Biochemist: The target is GvpG, a gas vesicle protein from Flavobacterium, with this sequence: MVKTQLQEVFGKLSPYVKNRVMPVIDILLERAEDLDSMNRKDNVDYYEDELESIMKEVRKIKYIEDQWQIMNAKLKNN

The starting binder is an antibody Fv: VH: QITLKESGPTLVKPTQTLTLTCTVSGFELTRYLMHWIRQPPGKALEWLGVITPRGRTHYNAAFMSRLTITKDNSKNQVVLTMNNMDPVDTATYYCARAPHSGGPLSYWGQGTLVTVSS VL: DIQMTQSPSSLSASVGDRVTITCKASQDILESLAWYQQKPGKAPKLLIYDADTLETGVPDRFSGSGYGTDFTFTISSLQPEDIATYFCQQSFFLPYTFGQGTKLEIK

Predicted starting complex, target first:
């Protein structure tokens, strides 16, 4: 299930990042639920295009988390 | 043709509750995000909140304690309720639709001016 | 919240001039920036999204560029119908935030 995989990824986000992107997370989980509920055989191209679009947004969120971790590590060392 | 239209009272007294209705046509509320934005006279736009296709809401923290967004998909209506109005809340209120989940606000209603005064 | 700061706040130019407006974000927003035109008494109209992508039906004299925190909006040859206020908006994090606007006037 795409939704379950995204929930696992988002569960690993720091509280700071999660709180700032929670509305985007909700939107992505709704889109994932729609993918999980469709007949994939009748919608292969749409399914793959939408999944790729979702994953692009997930990568942006992971980039934000990576930047936060870098900043947070700097603050602790100073 | 995609249309959005805000309707409701144009004059509200301090402490009263504002209720605005955005009536849409040309698309299904079950497929698009709907936003509320306001613009105080001569000032920048302020984002108020969003309701997702499945009805989840997210609000600007500055308004969160007194703001509610709801919708009725079968009536093509999105409703903004804002409690405890104050003269500083005088603004033109807009509803808007994003063309995709999240992102730019490509379709806007014409706006409705709400004046809050004694 | 992410602050969006536009420069200049107002601008006077002649028909045919090249007009440039800048927008700075208080933190990295990647390319998640839009530009809107708002004429008096009207709702904002989306011109550019994702920093540099023209909305359908928008004349190609309008353009945008930038990535990260510094963004630029350009009108290559100013037309009389371009009199308006122009806003940037970030769509990276909620709450969405808007620049204070640049009022464009014709000399």
């Amino acid at each position: 299930m795409v939704k379950t995989q995204l929930q696992e990824v988002f569960g690993k986000l720091s509280p700071y990042v999660k709180n700032r992107v929670m509305p985007v997370i909700d939107i992505l989980l709704e889109r994932a639920e729609d993918l999980d509920s469709m007949n994939r055989k009748d919608n292969v191209d749409y399914y793959e295009d939408e999944l790729e679009s979702i994953m692009k947004e997930v990568r942006k969120i992971k980039y934000i988390e990576d930047q936060w971790q870098i900043m947070n590590a700097k603050l602790k060392n100073n | 043709q995609i249309t959005l239209k805000e309707s409701g009272p144009t004059l509200v007294k301090p402490t009263q509750t504002l209720t605005l209705t955005c009536t849409v046509s040309g698309f299904e509320l079950t497929r698009y995000l709907m936003h509320w934005i306001r613009q105080p006279p001569g000032k920048a736009l302020e984002w108020l909140g969003v309701i997702t296709p499945r009805g989840r809401t997210h609000y600007n923290a500055a308004f969160m304690s007194r703001l509610t967004i709801t919708k009725d998909n079968s009536k093509n209506q999105v409703v903004l309720t804002m409690n405890n109005m104050d003269p500083v809340d005088t603004a033109t209120y807009y509803c808007a639709r994003a063309p995709h989940s999240g992102g730019p606000l490509s379709y806007w209603g014409q706006g409705t001016l709400v004046t809050v005064s004694s | 919240d992410i602050q969006m700061t536009q420069s200049p706040s107002s601008l006077s130019a002649s028909v045919g001039d090249r007009v440039t407006i800048t927008c700075k974000a208080s933190q990295d927003i990647l390319e998640s920036l839009a530009w809107y035109q708002q004429k008096p008494g009207k709702a904002p109209k989306l011109l550019i999204y994702d920093a540099d992508t023209l909305e359908t039906g928008v004349p190609d004299r309008f353009s945008g560029s930038g990535y990260g925190t510094d963004f630029t909006f350009t009108i290559s040859s100013l037309q009389p119908e371009d009199i308006a206020t122009y806003f940037c908006q970030q769509s990276f994090f909620l709450p969405y935030t808007f620049g204070q606007g640049t009022k464009l006037e014709i000399k």

Numbering runs sequentially along each chain. Where does the antibody sit?

Structural biologist: On a helical surface. The heavy chain meets target Pro23 and Ile27 and an acidic strip of Asp26, Glu30, Glu33 and Asp34. The light chain covers target Arg20, Val21, Pro23, Tyr63 and Ile64. However reasonable they look, all the structures and outcomes here are computed, not measured.

Biochemist: Each variant is made from, and compared with, the best design so far, the template. What do heavy-chain p.Thr52Lys, p.Arg54Lys and p.His58Lys do?

Structural biologist: They are expected to hurt badly. In the template, Thr52 hydrogen-bonds to target Glu30, Arg54 forms salt bridges with target Glu33 and Asp34, and His58 hydrogen-bonds to target Asp26. The variant cannot be placed reliably. Extra positive charge apparently does not replace well-fitted polar contacts, even on an acidic surface.

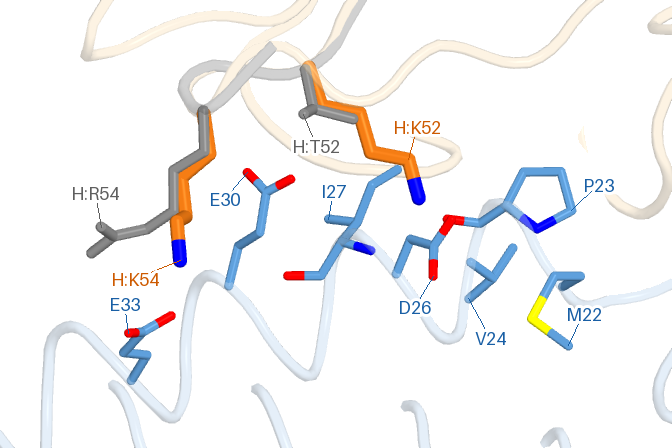
Heavy-chain p.Arg54Lys and p.Thr52Lys are overlaid on the template's pose near target Asp26, Glu30 and Glu33, with old side chains gray, new ones orange and target residues blue. Throughout, dashed lines are the polar contacts of just the one model drawn; only those that persist from model to model count as bonds in the text.

Biochemist: What about heavy-chain p.Arg54Tyr with p.Arg56Lys?

Structural biologist: That ranks worse. Tyrosine cannot form the salt bridges of Arg54, and Arg56, which rests against target Asp26, changes too. Lost charge is a plausible cause, but the new arrangement is uncertain.

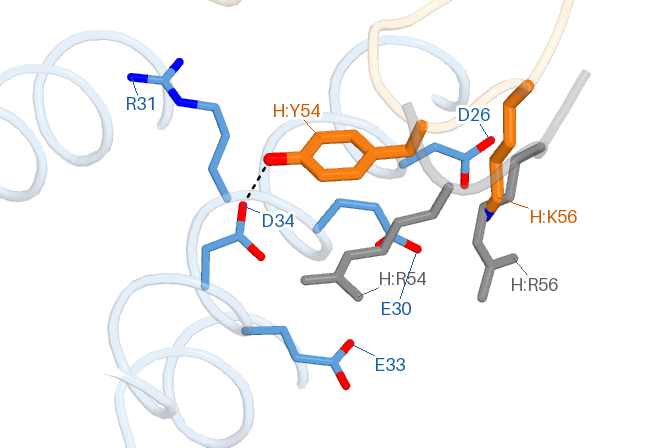
Heavy-chain p.Arg54Tyr and p.Arg56Lys appear with target Asp26, Glu30, Glu33 and Asp34.

Biochemist: And heavy-chain p.Arg54Gly and p.Gly102Ala with light-chain p.Leu30Lys?

Structural biologist: The combination is predicted to be very harmful. Glycine removes the side chain reaching target Glu33 and Asp34, while lysine puts a charge where Leu30 lies against target Tyr63. Gly102 has no persistent contact to lose. With no dependable pose, I cannot divide the blame.

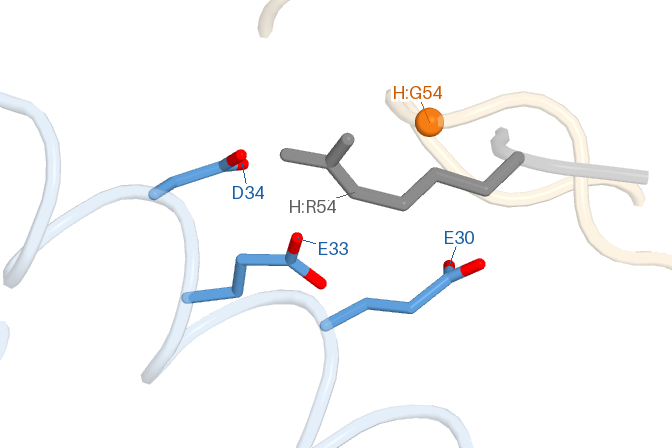
Heavy-chain p.Arg54Gly is shown with target Glu30, Glu33 and Asp34.

Biochemist: How do heavy-chain p.Ser101Asp and light-chain p.Gln27Asp fare?

Structural biologist: They are predicted to be harmless but no better, so the template stays. Ser101 only grazes target Ile27 and Arg31, whereas Asp101 settles against that arginine. Light-chain Asp27 turns a faint contact with target Arg20 into a salt bridge. The cost of stripping water from the carboxylates may cancel these gains.

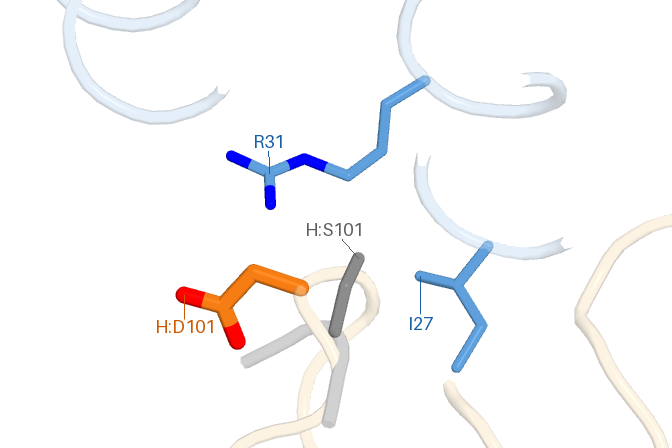
Heavy-chain p.Ser101Asp is shown with target Ile27 and Arg31.

Biochemist: What does heavy-chain p.Leu33Trp do alone?

Structural biologist: It ranks far worse. Leu33, in CDR-H1, makes a hydrophobic contact with target Ile27, and with tryptophan no convincing complex emerges. The indole is probably too bulky for the space.

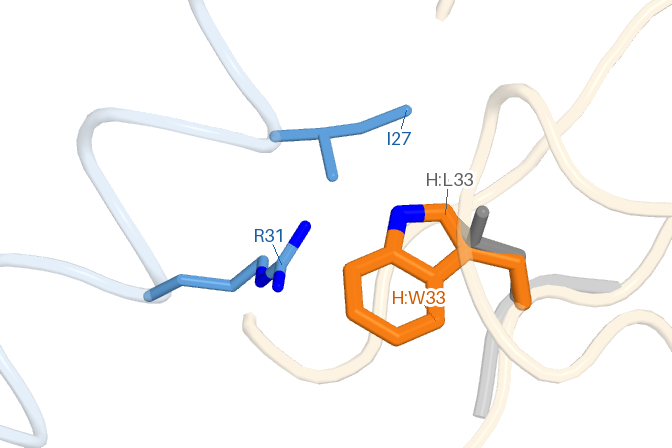
Heavy-chain p.Leu33Trp is overlaid on the template's pose beside target Ile27 and Arg31.

Biochemist: And heavy-chain p.Thr52Ser with light-chain p.Phe92Tyr?

Structural biologist: These are expected to hurt. Serine keeps a hydroxyl that could reach target Glu30 but lacks threonine's methyl, while tyrosine adds a polar group to the ring touching target Ile64. Either small change could matter, and the variant's placement is too uncertain to tell.

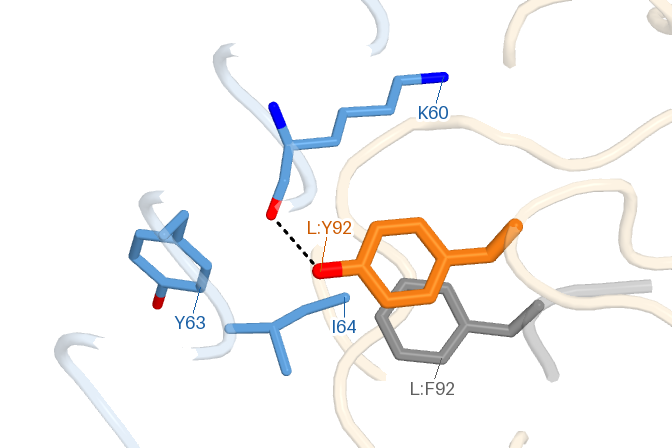
Light-chain p.Phe92Tyr appears with target Lys60, Tyr63 and Ile64.

Biochemist: What of heavy-chain p.Arg56Tyr with light-chain p.Leu30Gln?

Structural biologist: The pair ranks worse. It removes a positive charge beside target Asp26 and puts a polar amide in place of the leucine against target Tyr63. Both look like poorer chemical matches, though there is no trustworthy pose to confirm it.

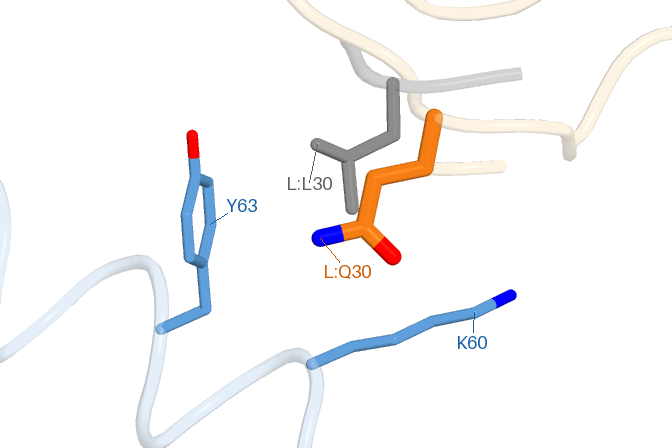
Light-chain p.Leu30Gln appears with target Lys60 and Tyr63.

Biochemist: Suppose heavy-chain p.Leu33Asn and p.Arg56His come with light-chain p.Phe92Asn?

Structural biologist: That is predicted to be very harmful. The asparagines replace hydrophobic partners of target Ile27 and Ile64, and histidine offers target Asp26 less reach and little charge. The new contacts are unclear, but weaker hydrophobic packing is a reasonable guess.

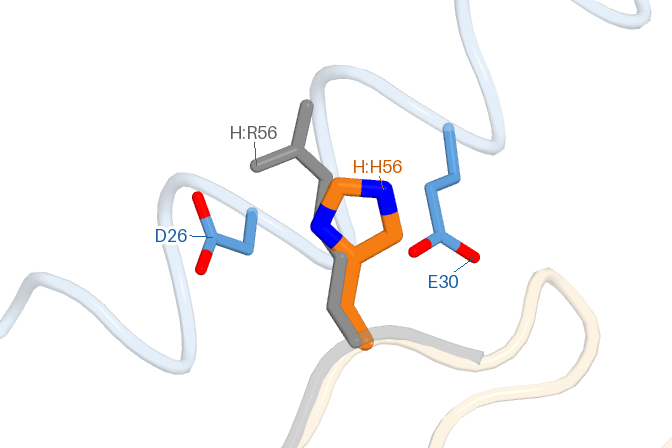
Heavy-chain p.Arg56His is overlaid on the template's pose near target Asp26 and Glu30.

Biochemist: How about heavy-chain p.Pro53Glu?

Structural biologist: It is expected to hurt a great deal. Pro53 only brushes target Glu30, so lost contact explains little, and the variant finds no well-defined position. Glutamate may be repelled by the acidic strip, or CDR-H2 may need proline's rigidity.

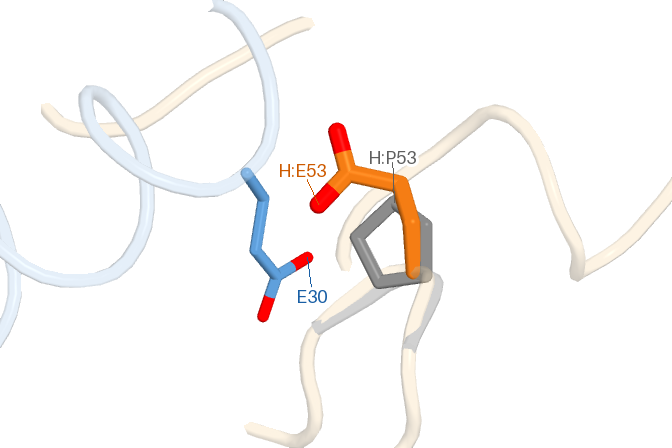
Heavy-chain p.Pro53Glu is overlaid on the template's pose beside target Glu30.

Biochemist: And light-chain p.Phe93Leu?

Structural biologist: It ranks far better and becomes the template. Phe93, in CDR-L3, touches target Arg20, Val21 and Ile64, while leucine keeps only Val21. Those contacts alone don't explain the gain. Perhaps the smaller hydrophobic side chain lets the surrounding loops sit more comfortably.

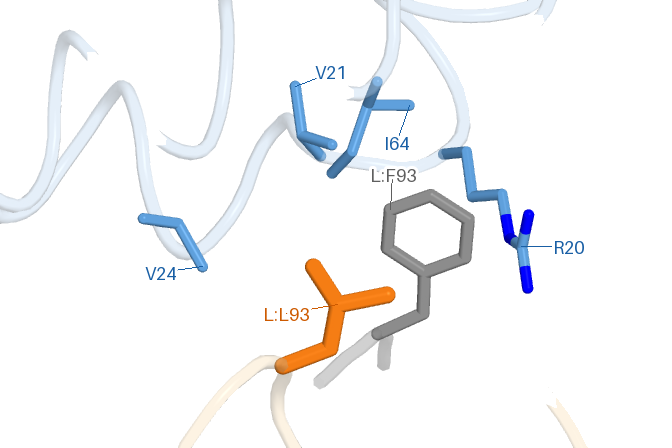
Light-chain p.Phe93Leu is shown with target Arg20, Val21, Val24 and Ile64.

Biochemist: What happens with heavy-chain p.Pro53Tyr and p.Ser101Asp plus light-chain p.Gln27Phe?

Structural biologist: The variant ranks far worse. Tyr53 gains contact with target Glu30, Arg31 and Asp34. Asp101 makes a backbone hydrogen bond with target Arg31 and touches target Ser53, but comes near the like-charged target Glu50. The light chain loses both Gln27's hydrogen bond to target Arg20 and Leu93's contact with target Val21. The repulsion and losses may outweigh the additions.

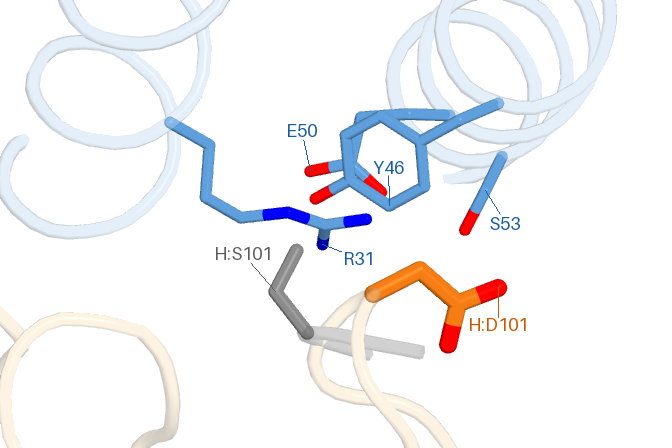
Heavy-chain p.Ser101Asp appears with target Arg31, Tyr46, Glu50 and Ser53.

Biochemist: And heavy-chain p.Thr52Ile with light-chain p.Leu30Tyr and p.Ser91Asn?

Structural biologist: They are predicted to be very harmful. Ile52 lies against target Asp26 and Ile27 but has no hydroxyl for target Glu30. Tyr30 keeps target Tyr63 and loses target Lys60, while position 91 makes no lasting contact either way. The antibody shifts, giving heavy-chain Arg54 a salt bridge to target Glu30 but breaking the bond from light-chain Gln27 to target Arg20, so the damage may be spread widely.

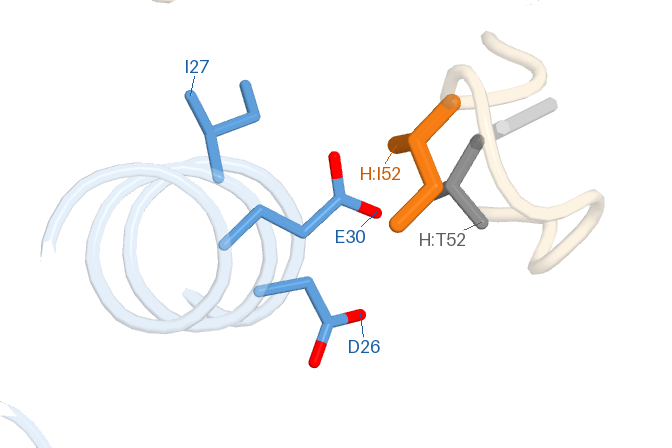
Heavy-chain p.Thr52Ile appears with target Asp26, Ile27 and Glu30, the old binder overlaid on the new pose.

Biochemist: What does heavy-chain p.Arg31Lys do?

Structural biologist: It ranks about the same, and the template is unchanged. The arginine just skims target Asn43 and Tyr46, and lysine makes no consistent contact, which suggests a peripheral position.

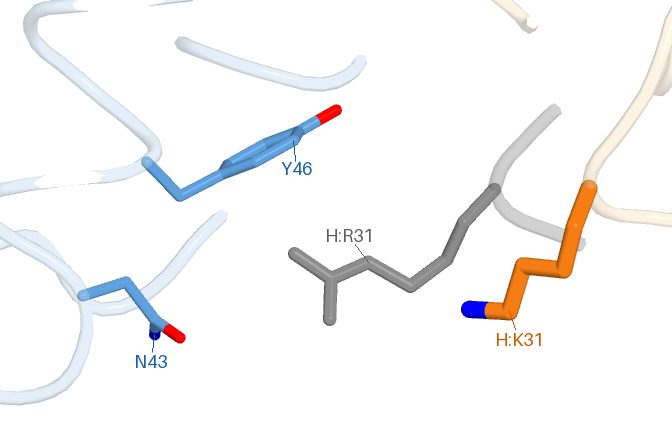
Heavy-chain p.Arg31Lys is shown with target Asn43 and Tyr46.

Biochemist: And heavy-chain p.Arg31Lys together with light-chain p.Leu30Ile and p.Phe92Leu?

Structural biologist: This set is expected to help, and all three edits enter the template. Lys31 only grazes target Tyr46. Ile30 keeps the contacts with target Lys60 and Tyr63, and Leu92 those with target Lys60 and Ile64. With the same partners, and the heavy-chain edit neutral alone, I suspect a better fit of the light-chain side chains.

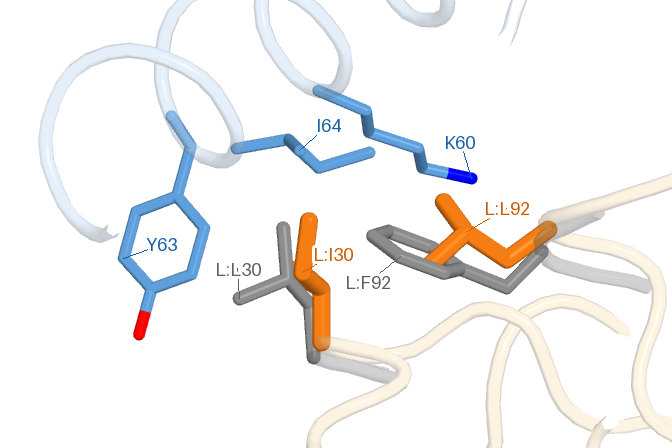
Light-chain p.Phe92Leu and p.Leu30Ile appear with target Lys60, Tyr63 and Ile64.

Biochemist: How do heavy-chain p.Arg54Lys and p.Ser101Val fare?

Structural biologist: They are predicted to be helpful, and both carry forward. Lys54 keeps the backbone hydrogen bond to target Glu30 and forms salt bridges with target Glu33 and Asp34, where this template's arginine bridges only to Asp34. In CDR-H3, Val101 trades serine's hydrogen bonds with target Arg31 and Glu50 for hydrophobic contact with target Val24, Ile27 and Leu28. Heavy-chain His100 also gains contact with target Arg31 and a hydrogen bond to target Ser53. Covering that hydrophobic patch plausibly contributes, though neither edit is isolated.

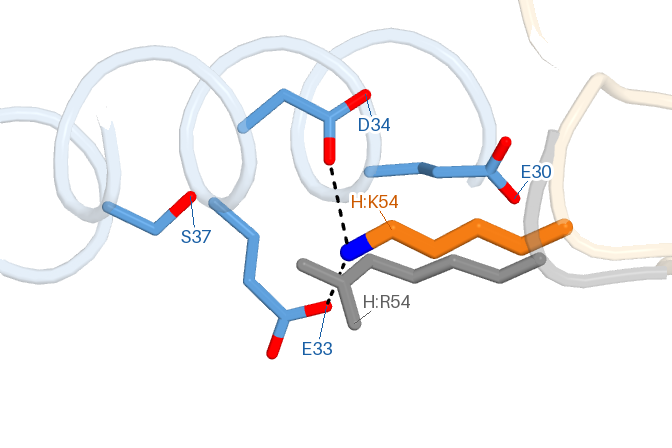
Heavy-chain p.Arg54Lys is shown with target Glu30, Glu33 and Asp34.

Biochemist: What about heavy-chain p.Pro53Lys, p.Lys54Arg and p.Val101Ile?

Structural biologist: That variant ranks worse. Lys53 adds a backbone hydrogen bond to target Glu30, and light-chain Glu31 gains a salt bridge to target Lys56. However, Arg54 loses the salt bridge to target Glu33, and Ile101 misses target Leu28. Heavy-chain His100 loses its bond to target Ser53, and light-chain Leu94 leaves target Pro23. The larger side chains may disturb the fit.

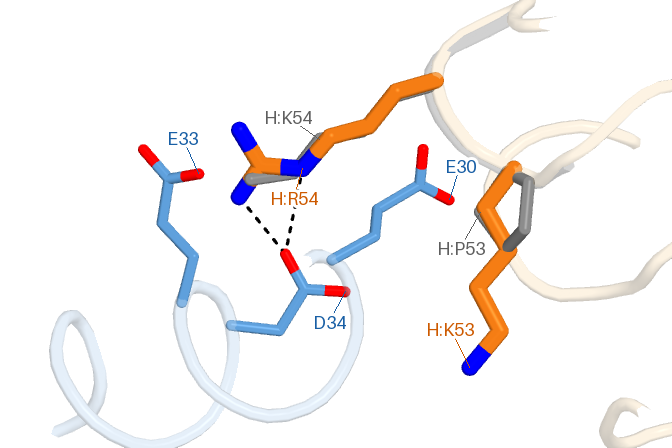
Heavy-chain p.Lys54Arg and p.Pro53Lys appear with target Glu30, Glu33 and Asp34.

Biochemist: And light-chain p.Asp28Arg, p.Ile30Glu and p.Leu92Tyr?

Structural biologist: These are expected to hurt severely. In the template, Asp28 hydrogen-bonds to target Tyr63, while Ile30 and Leu92 cover target Lys60, Tyr63 and Ile64. No reliable pose remains, possibly because the edits reverse one charge and make two nonpolar contacts more polar.

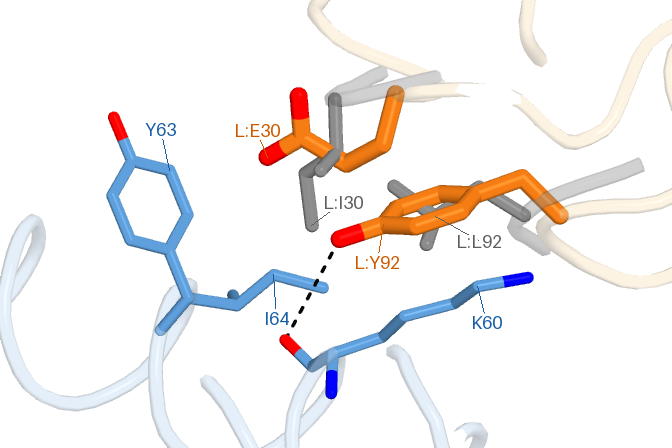
Light-chain p.Leu92Tyr and p.Ile30Glu appear with target Lys60, Tyr63 and Ile64.

Biochemist: What does light-chain p.Ile30Leu do by itself?

Structural biologist: It is predicted to be harmless, with no gain, so Ile30 stays. Both isomers lie against target Lys60 and Tyr63. This hints that light-chain p.Phe92Leu matters most in its three-edit variant, although it never appears alone.

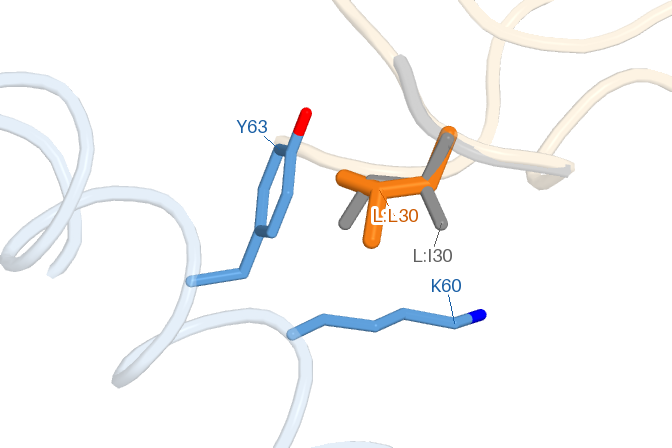
Light-chain p.Ile30Leu is shown with target Lys60 and Tyr63.

Biochemist: Which design is best overall?

Structural biologist: The current template, with heavy-chain p.Arg31Lys, p.Arg54Lys and p.Ser101Val and light-chain p.Leu30Ile, p.Phe92Leu and p.Phe93Leu. It ranks far better than the start, and its interface is confidently predicted. Its sequence is: VH: QITLKESGPTLVKPTQTLTLTCTVSGFELTKYLMHWIRQPPGKALEWLGVITPKGRTHYNAAFMSRLTITKDNSKNQVVLTMNNMDPVDTATYYCARAPHVGGPLSYWGQGTLVTVSS VL: DIQMTQSPSSLSASVGDRVTITCKASQDIIESLAWYQQKPGKAPKLLIYDADTLETGVPDRFSGSGYGTDFTFTISSLQPEDIATYFCQQSLLLPYTFGQGTKLEIK

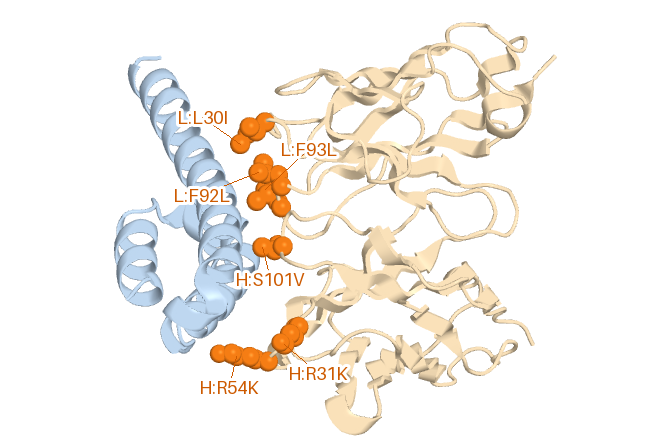
The whole final complex shows the target in pale blue, the binder in pale orange and side chains that differ from the start as orange spheres.

Biochemist: So what does this target want from a binder?

Structural biologist: The predictions favor medium-sized aliphatic side chains on its nonpolar surfaces. In the light chain, that means Leu93 on target Val21, the clearest single gain, Leu92 on target Lys60 and Ile64, and isoleucine or leucine at position 30 on target Tyr63. In the heavy chain, it means Leu33 on target Ile27 and Val101 on target Val24, Ile27 and Leu28.

Along the acidic strip, they favor well-placed polar groups in the heavy chain: Thr52 and His58 hydrogen-bonding to target Glu30 and Asp26, and positive Lys54 and Arg56 forming salt bridges. Heavy-chain Pro53 seems worth keeping, since every variant replacing it ranks worse.

They argue against tryptophan at heavy-chain position 33, glutamate at heavy-chain position 53 and phenylalanine at light-chain position 93. Less certainly, because the edits come in groups, they also disfavor uncharged residues at heavy-chain positions 54 and 56, and polar or aromatic ones at light-chain positions 30 and 92.